The target is hydrogenase maturation protease from Bacteria candidate phyla.

Target sequence: MNKILVLGLGNELLSDDAVGIIALKEIKKKYEHAIDFIESSESGLSLLDYIVGYKKVLILDSILRENESPGTIEEIDILTMEEQHYSPHSPHYIGLPYTLKLAQYLQLDIPSVIKVIALNVEDPYTLREHTLTPKVAESLPFYIAIASAVLDGWLCPTDPPSSNDMLS

Starting binder sequence: SKQLEREARAAIRRQLNKLKPLMRKRPRQEGILSPEEVEQKVDEIEQENVNLLFPFYLAKKEFEKKVEERN

Computed backbone of the complex, before any changes:
């Protein structure tokens, strides 16, 4: 069992809802010797069974926002955000902050970092197996690059600058 | 509705039941829980948290409804 998990969430039958799983399958080709990979259509409390015991978890999922262009990427650090279990509109990782509070109550071995990288999509509802909408498909290489950069940083961390003001 | 609430409680309980093996495998920070202690903790979580977990069940049902309407 590796220290890092990539968890791809979605339903491969539902057009853009497959994007997290599709990205996972591409990323896995480069990292399968050092990182564990799980695909799932589960949500809620069921996600704890996957993530307990890992040190760091990267979650890949779709998100639908009416006011966002397809292809925009949102990065969410689940453990450091306030209790917003109603993130707007990803059915798969919704409620994860509350689920983690329950895991802490139960003294389960939860990861020190849980990061979601969500791709804004156009249509997560149509039954079109293995078929992304054109704009989401066009965004997929960049989405994979962003996710891969996170994994590269976790596998080969550079010493952080000792200054407290990288961006200040 | 009472039927939707009953379904949600059953679904939440099924998810909680999946956590029982994890509770028994955890380190000895509080000692090893007996099967009865694990069941008691699951009962407590269900009783105290169903209202907090119910909105997530509803969100899932709404997603499923939109899938049905699209197809």
């Amino acid at each position: 069992m590796n220290k890092i998990l990539v968890l791809g969430l979605g339903n491969e039958l539902l057009s853009d809802d497959a994007v997290g799983i599709i990205a996972l399958k591409e990323i896995k080709k480069k990292y399968e010797h050092a990182i564990d990979f799980i695909e799932s259509s589960e949500s809620g409390l069921s996600l704890l069974d996957y993530i307990v015991g890992y040190k760091k978890v990267l979650i890949l999922d779709s998100i639908l926002r009416e006011n966002e262009s397809p292809g925009t990427i949102e990065e969410i650090d689940i453990l450091t955000m306030e209790e917003q279990h109603y993130s707007p509109h990803s059915p798969h990782y919704i409620g994860l902050p509350y689920t983690l509070k329950l895991a802490q109550y139960l003294q389960l071995d939860i990861p020190s970092v849980i990061k979601v990288i969500a791709l804004n999509v156009e249509d997560p509802y149509t039954l079109r197996e293995h078929t992304l909408t054109p704009k989401v498909a066009e965004s997929l290489p960049f989405y994979i690059a962003i996710a891969s950069a996170v994994l590269d940083g976790w596998l080969c961390p550079t010493d952080p600058p000792s200054s407290n003001d990288m961006l200040s | 509705s009472k039927q939707l609430e009953r379904e949600a409680r059953a679904a939440i309980r099924r998810q909680l039941n999946k956590l029982k093996p994890l509770m028994r495998k955890r380190p000895r920070q509080e000692g090893i829980l007996s099967p009865e202690e694990v069941e008691q903790k699951v009962d407590e979580i269900e009783q105290e948290n169903v209202n907090l977990l119910f909105p997530f069940y509803l969100a899932k049902k709404e997603f499923e409804k939109k899938v049905e309407e699209r197809n």

All structures and binding outcomes here are computed predictions, and none has been measured.

For the N49Q mutant, we'd expect stronger binding than the starting design's. Both side chains rest against target L102 from the binder's second helix. Elsewhere, binder L53 gains a contact with target L45, while binder I45 loses target L106. Glutamine keeps the amide on a longer, more flexible arm, which may let the helix settle more comfortably. N49Q becomes the reference, the best design so far, on which the next mutant is built and judged.

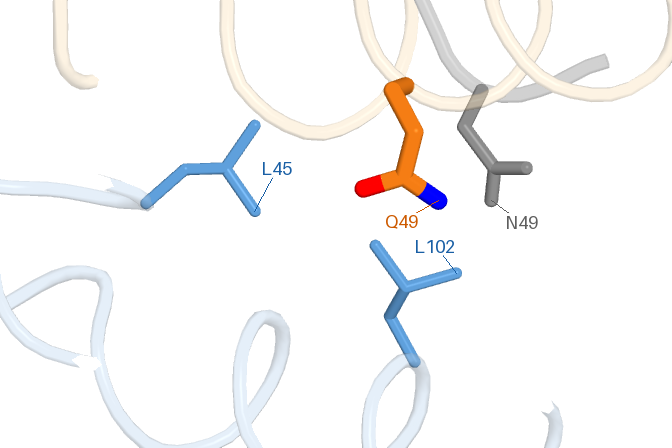
N49Q with target L45 and L102, showing the old side chain in gray, the new one in orange and target residues in blue. The close-ups each come from a single predicted structure, whose polar contacts are dashed; the text counts only contacts that most of the models share.

Following L53V, predicted binding is sharply reduced. Leucine in the second helix lies against target L45, whereas the valine mutant cannot be placed reliably on the target. Valine is also hydrophobic, but it is shorter and branches beside the backbone, so reach and shape probably matter here. Binder L53 stays.

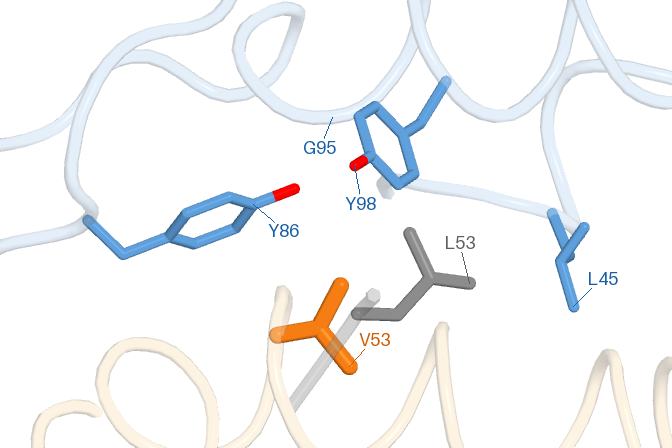
L53V with target L45, Y86, G95 and Y98.

Carrying I32E, the binder is predicted to bind far worse than the reference. This loop isoleucine has no consistent contact with the target, yet glutamate leaves no dependable bound model. The contacts don't explain this, though a charge might disturb the binder's own fold. The substitution is dropped.

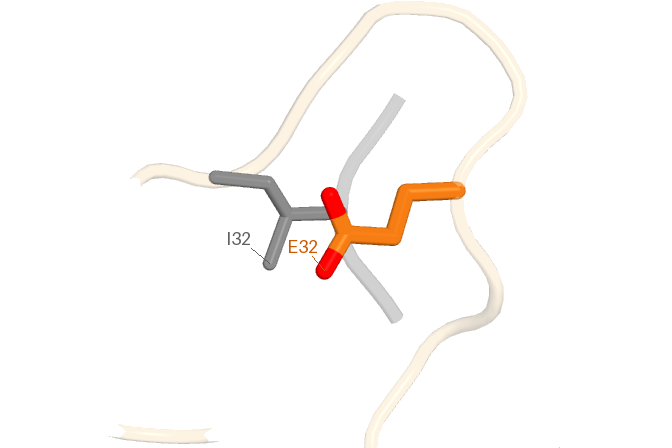
I32E laid onto the reference pose, with no target residue near enough to draw.

If I had to sum up the prediction for K66A in a word, it'd be neutral. Alanine, late in the second helix, touches target Y125 as lysine does, and binder K60 gains a hydrogen bond to target S43. Lysine's charged tip seems dispensable in this background, but removing it brings no clear benefit, so the reference stands.

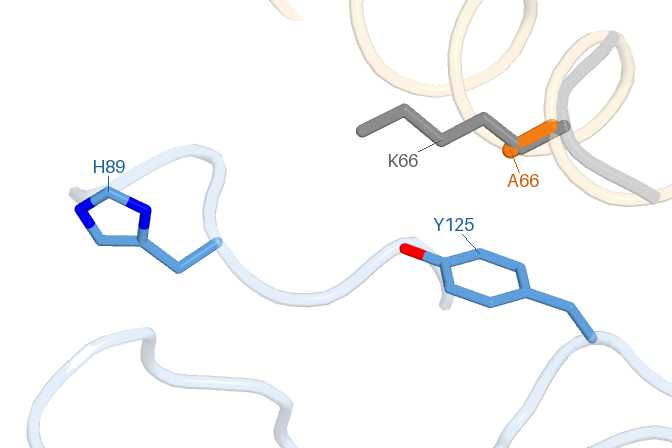
K66A with target H89 and Y125.

For the R70V mutant, we'd expect binding on par with the reference's. Arginine, at the end of the second helix, forms a salt bridge with target D123, hydrogen-bonds to target T126, and leans on both that residue and target Y125. Valine keeps only the packing, which suggests that the polar links add little net benefit, perhaps because water competes for them. The reference keeps arginine.

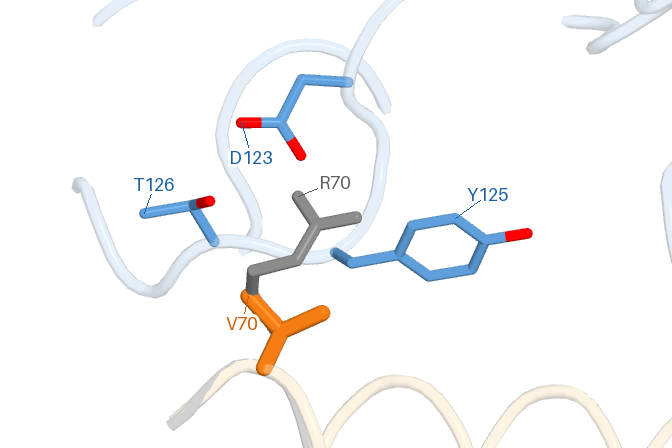
R70V with target D123, Y125 and T126.

Following R70E, computed binding falls steeply, and no convincing complex emerges. Losing the salt bridge is unlikely to be the whole reason, since valine loses it too. More probably, glutamate brings a negative charge close to target D123 and the two repel. This mutant is set aside.

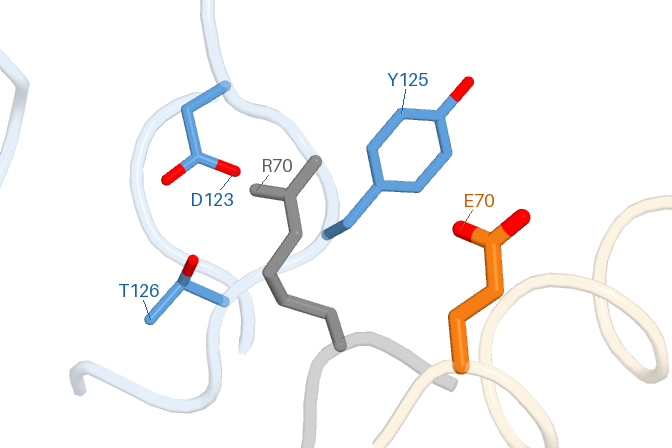
R70E laid onto the reference pose, with target D123, Y125 and T126.

Carrying F63A, the binder is expected to bind much worse than the reference. From the second helix, the phenylalanine ring nestles among target loop residues L14, P91, P124 and Y125. With alanine, the binder's placement becomes uncertain, presumably because a methyl group cannot cover this broad nonpolar patch. Phenylalanine is retained.

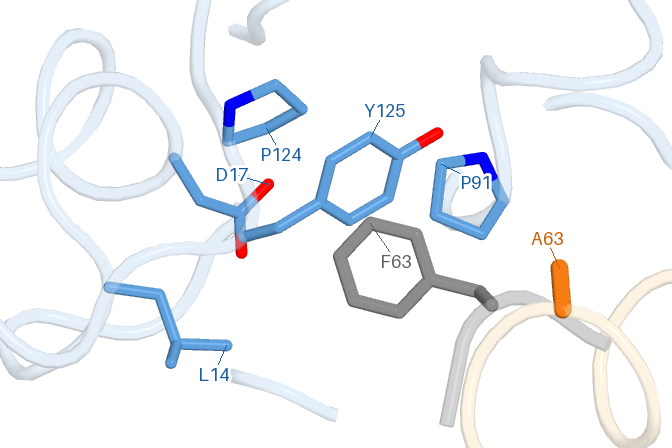
F63A laid onto the reference pose, with target L14, D17, P91, P124 and Y125.

In a word, the prediction for K18Q is worse. Both residues, in the first helix, only graze target S46 and D49, and binder I45 regains target L106. Removing a positive charge near that aspartate might cost some attraction, but such faint contacts don't settle the cause. Lysine stays.

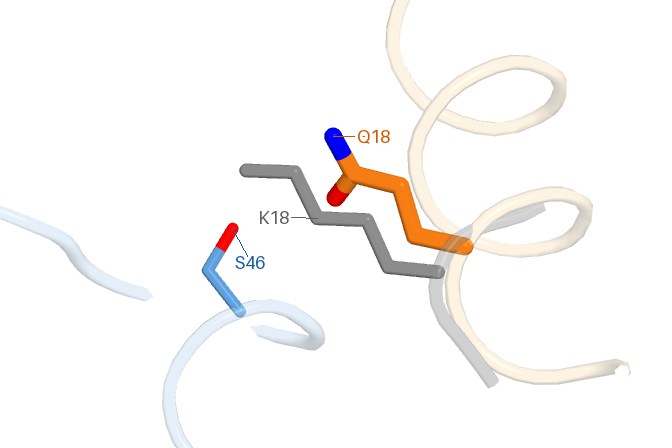
K18Q with target S46.

For the Q15L mutant, we'd expect far weaker binding than the reference's. Glutamine in the first helix both touches target L45 and hydrogen-bonds to its backbone, while the leucine mutant finds no well-defined docking position. Leucine's side chain cannot make that bond and may leave a backbone polar group without a partner. The reference is unchanged.

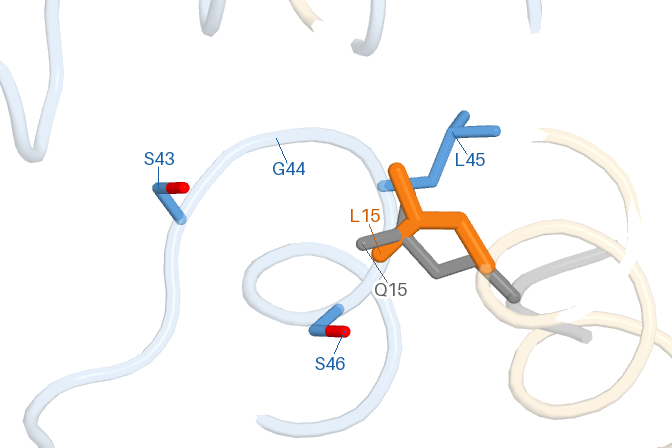
Q15L laid onto the reference pose, with target S43, G44, L45 and S46.

Following F63S, modelled binding is greatly reduced. The ring's contacts with target L14, P91, P124 and Y125 again give way to an unreliable complex. Polar serine and nonpolar alanine both fare badly, pointing to lost bulk as the likely shared cause. Binder F63 remains.

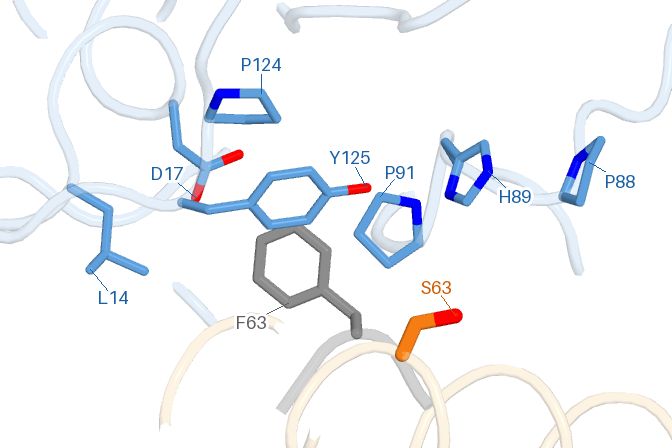
F63S laid onto the reference pose, with target L14, D17, P88, H89, P91, P124 and Y125.

Carrying N51D, the binder is predicted to bind better than the reference. Neither residue at this second-helix position makes lasting contact with the target, but the interface shifts. Binder L22 trades target V52 for L106, binder R26 gains a hydrogen bond to the backbone of target Y105, and binder L53 reaches target G95. Binder L19 and K41 lose target L48 and L106, respectively. The benefit appears indirect, perhaps arising from how the helices sit together. N49Q+N51D is now the reference.

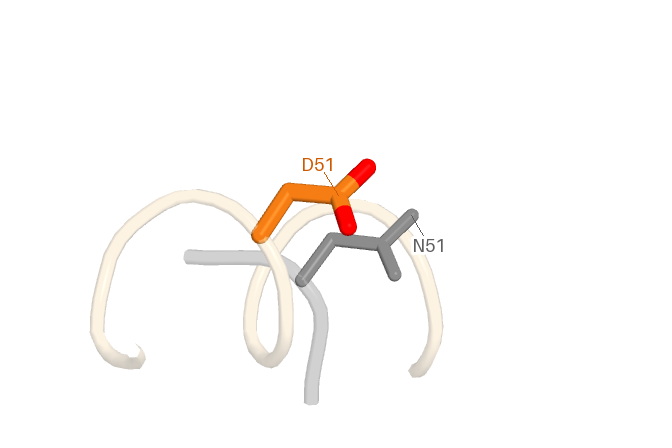
N51D, with no target residue near enough to draw.

Summed up in a word, the prediction for K66A on this new reference is worse. Alanine still touches target Y125, but the contacts gained with N51D disappear. Binder L19 and L22 return to target L48 and V52, and binder P27 meets target D109. Undoing that shift may be the cost, which would explain why a previously neutral substitution now hurts. Lysine is kept.

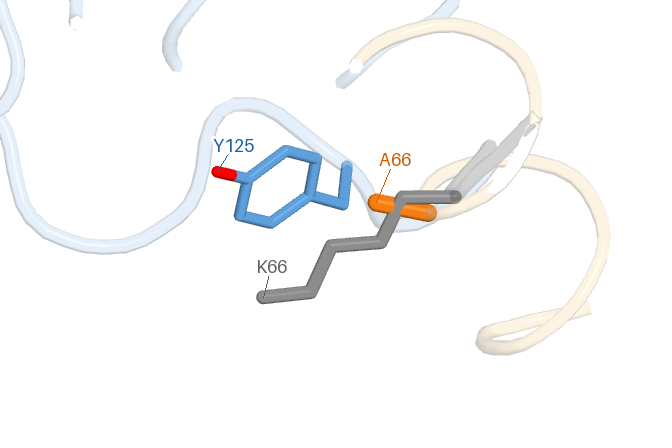
K66A with target Y125.

For the Q49I mutant, we'd expect much weaker binding than the reference's. Isoleucine still meets target L102, so the visible changes lie elsewhere. Binder L22 moves from target L106 to D49, binder R26 loses its bond to the backbone of target Y105, and binder Y57 leaves target G44. New contacts from binder M23 and K41 to target L108 and Y105 apparently don't compensate. A stiff, branched side chain may seat the helix less well than glutamine, which stays.

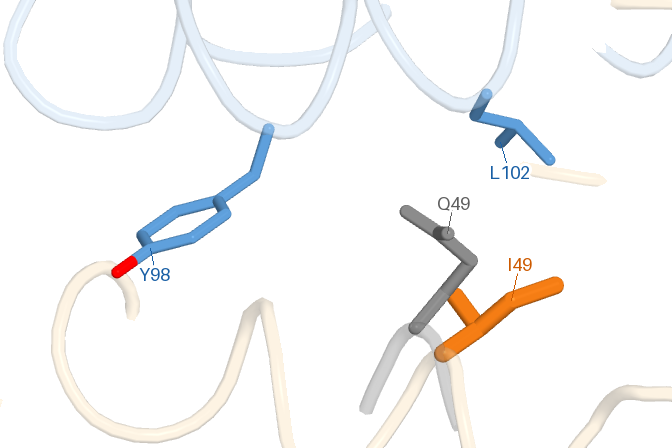
Q49I with target Y98 and L102.

Following L53T, predicted binding drops severely. Leucine now touches target L45 and G95, whereas threonine yields no trustworthy bound arrangement. Threonine shares valine's short, branched shape, so their similar outcomes implicate geometry more than polarity. Leucine is again retained.

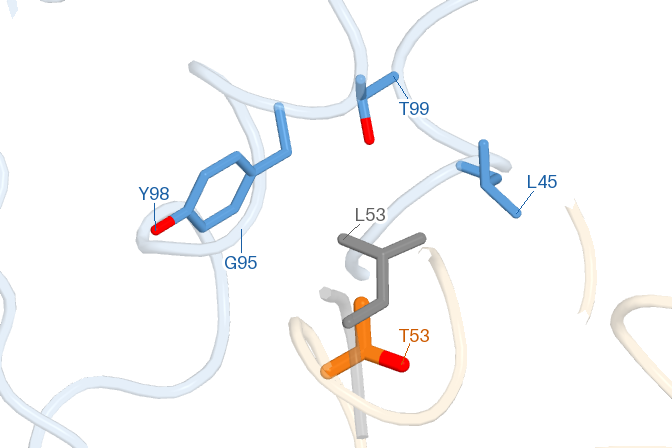
L53T with target L45, G95, Y98 and T99.

Carrying P27V, the binder is expected to bind better than the reference. Proline in the first helix has no regular target contact, and valine only brushes target Y105, but binder E30 gains a hydrogen bond to that tyrosine. Replacing proline restores a backbone NH and frees the local geometry, which may bring the glutamate into position. P27V joins the reference.

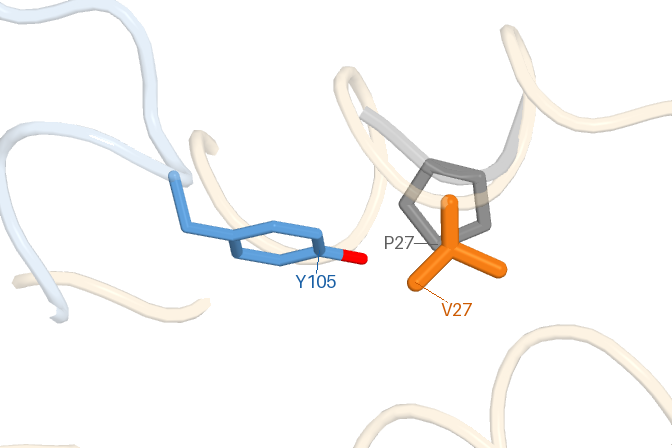
P27V with target Y105.

If I had to sum up the prediction for R26W briefly, it'd be far worse. Arginine in the first helix lies against target Y105 and Q107 and hydrogen-bonds to the tyrosine's backbone. Tryptophan keeps target Q107 but moves its other contact and the backbone bond to target L106, while binder F56 loses target S87. The rigid, uncharged ring may fit this edge less well, although these modest changes don't fully explain so large a drop. Arginine stays.

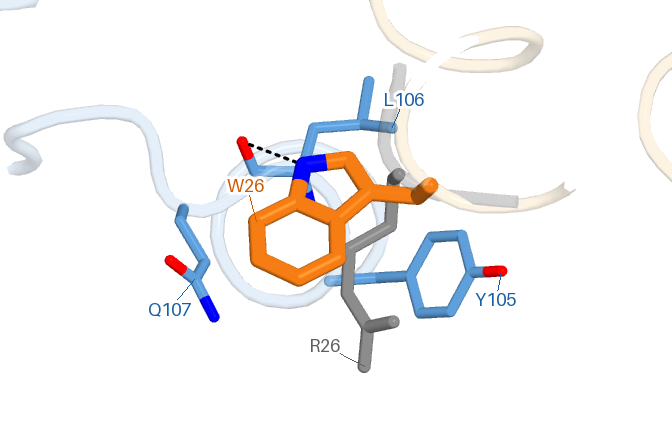
R26W with target Y105, L106 and Q107.

The best design overall is P27V+N49Q+N51D, which has a confidently modelled interface and is predicted to bind far better than the starting design.

Final binder sequence: SKQLEREARAAIRRQLNKLKPLMRKRVRQEGILSPEEVEQKVDEIEQEQVDLLFPFYLAKKEFEKKVEERN

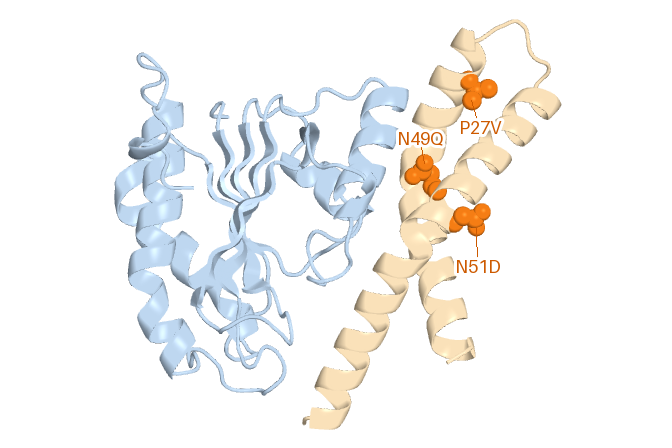
The final complex, with the target in pale blue, the binder in pale orange and the side chains changed by P27V+N49Q+N51D as orange spheres.

Against this target, the predictions favor substantial hydrophobic side chains on the binder's second helix: leucine at 53 against target L45 and G95, and phenylalanine at 63 against target P91, P124 and Y125. Binder F56 also sits in a broad patch including target Y86, I94 and Y98, and binder L19, L22 and M23 gather around target L106, though no mutant tests these positions. Among polar residues, the predictions favor glutamine at 15 and arginine at 26, both bonding to target backbone, and flexible glutamine at 49 beside target L102. Binder D51 and V27 seem to help indirectly, and lysine is preferred to alanine at 66 once D51 is present.

The predictions argue against shrinking binder residues 53 or 63, putting hydrophobic replacements at 15, 26 or 49, swapping lysine for glutamine at 18, or placing glutamate at 32. Binder position 70 accepts arginine or valine, but a negative charge there, next to target D123, is best avoided.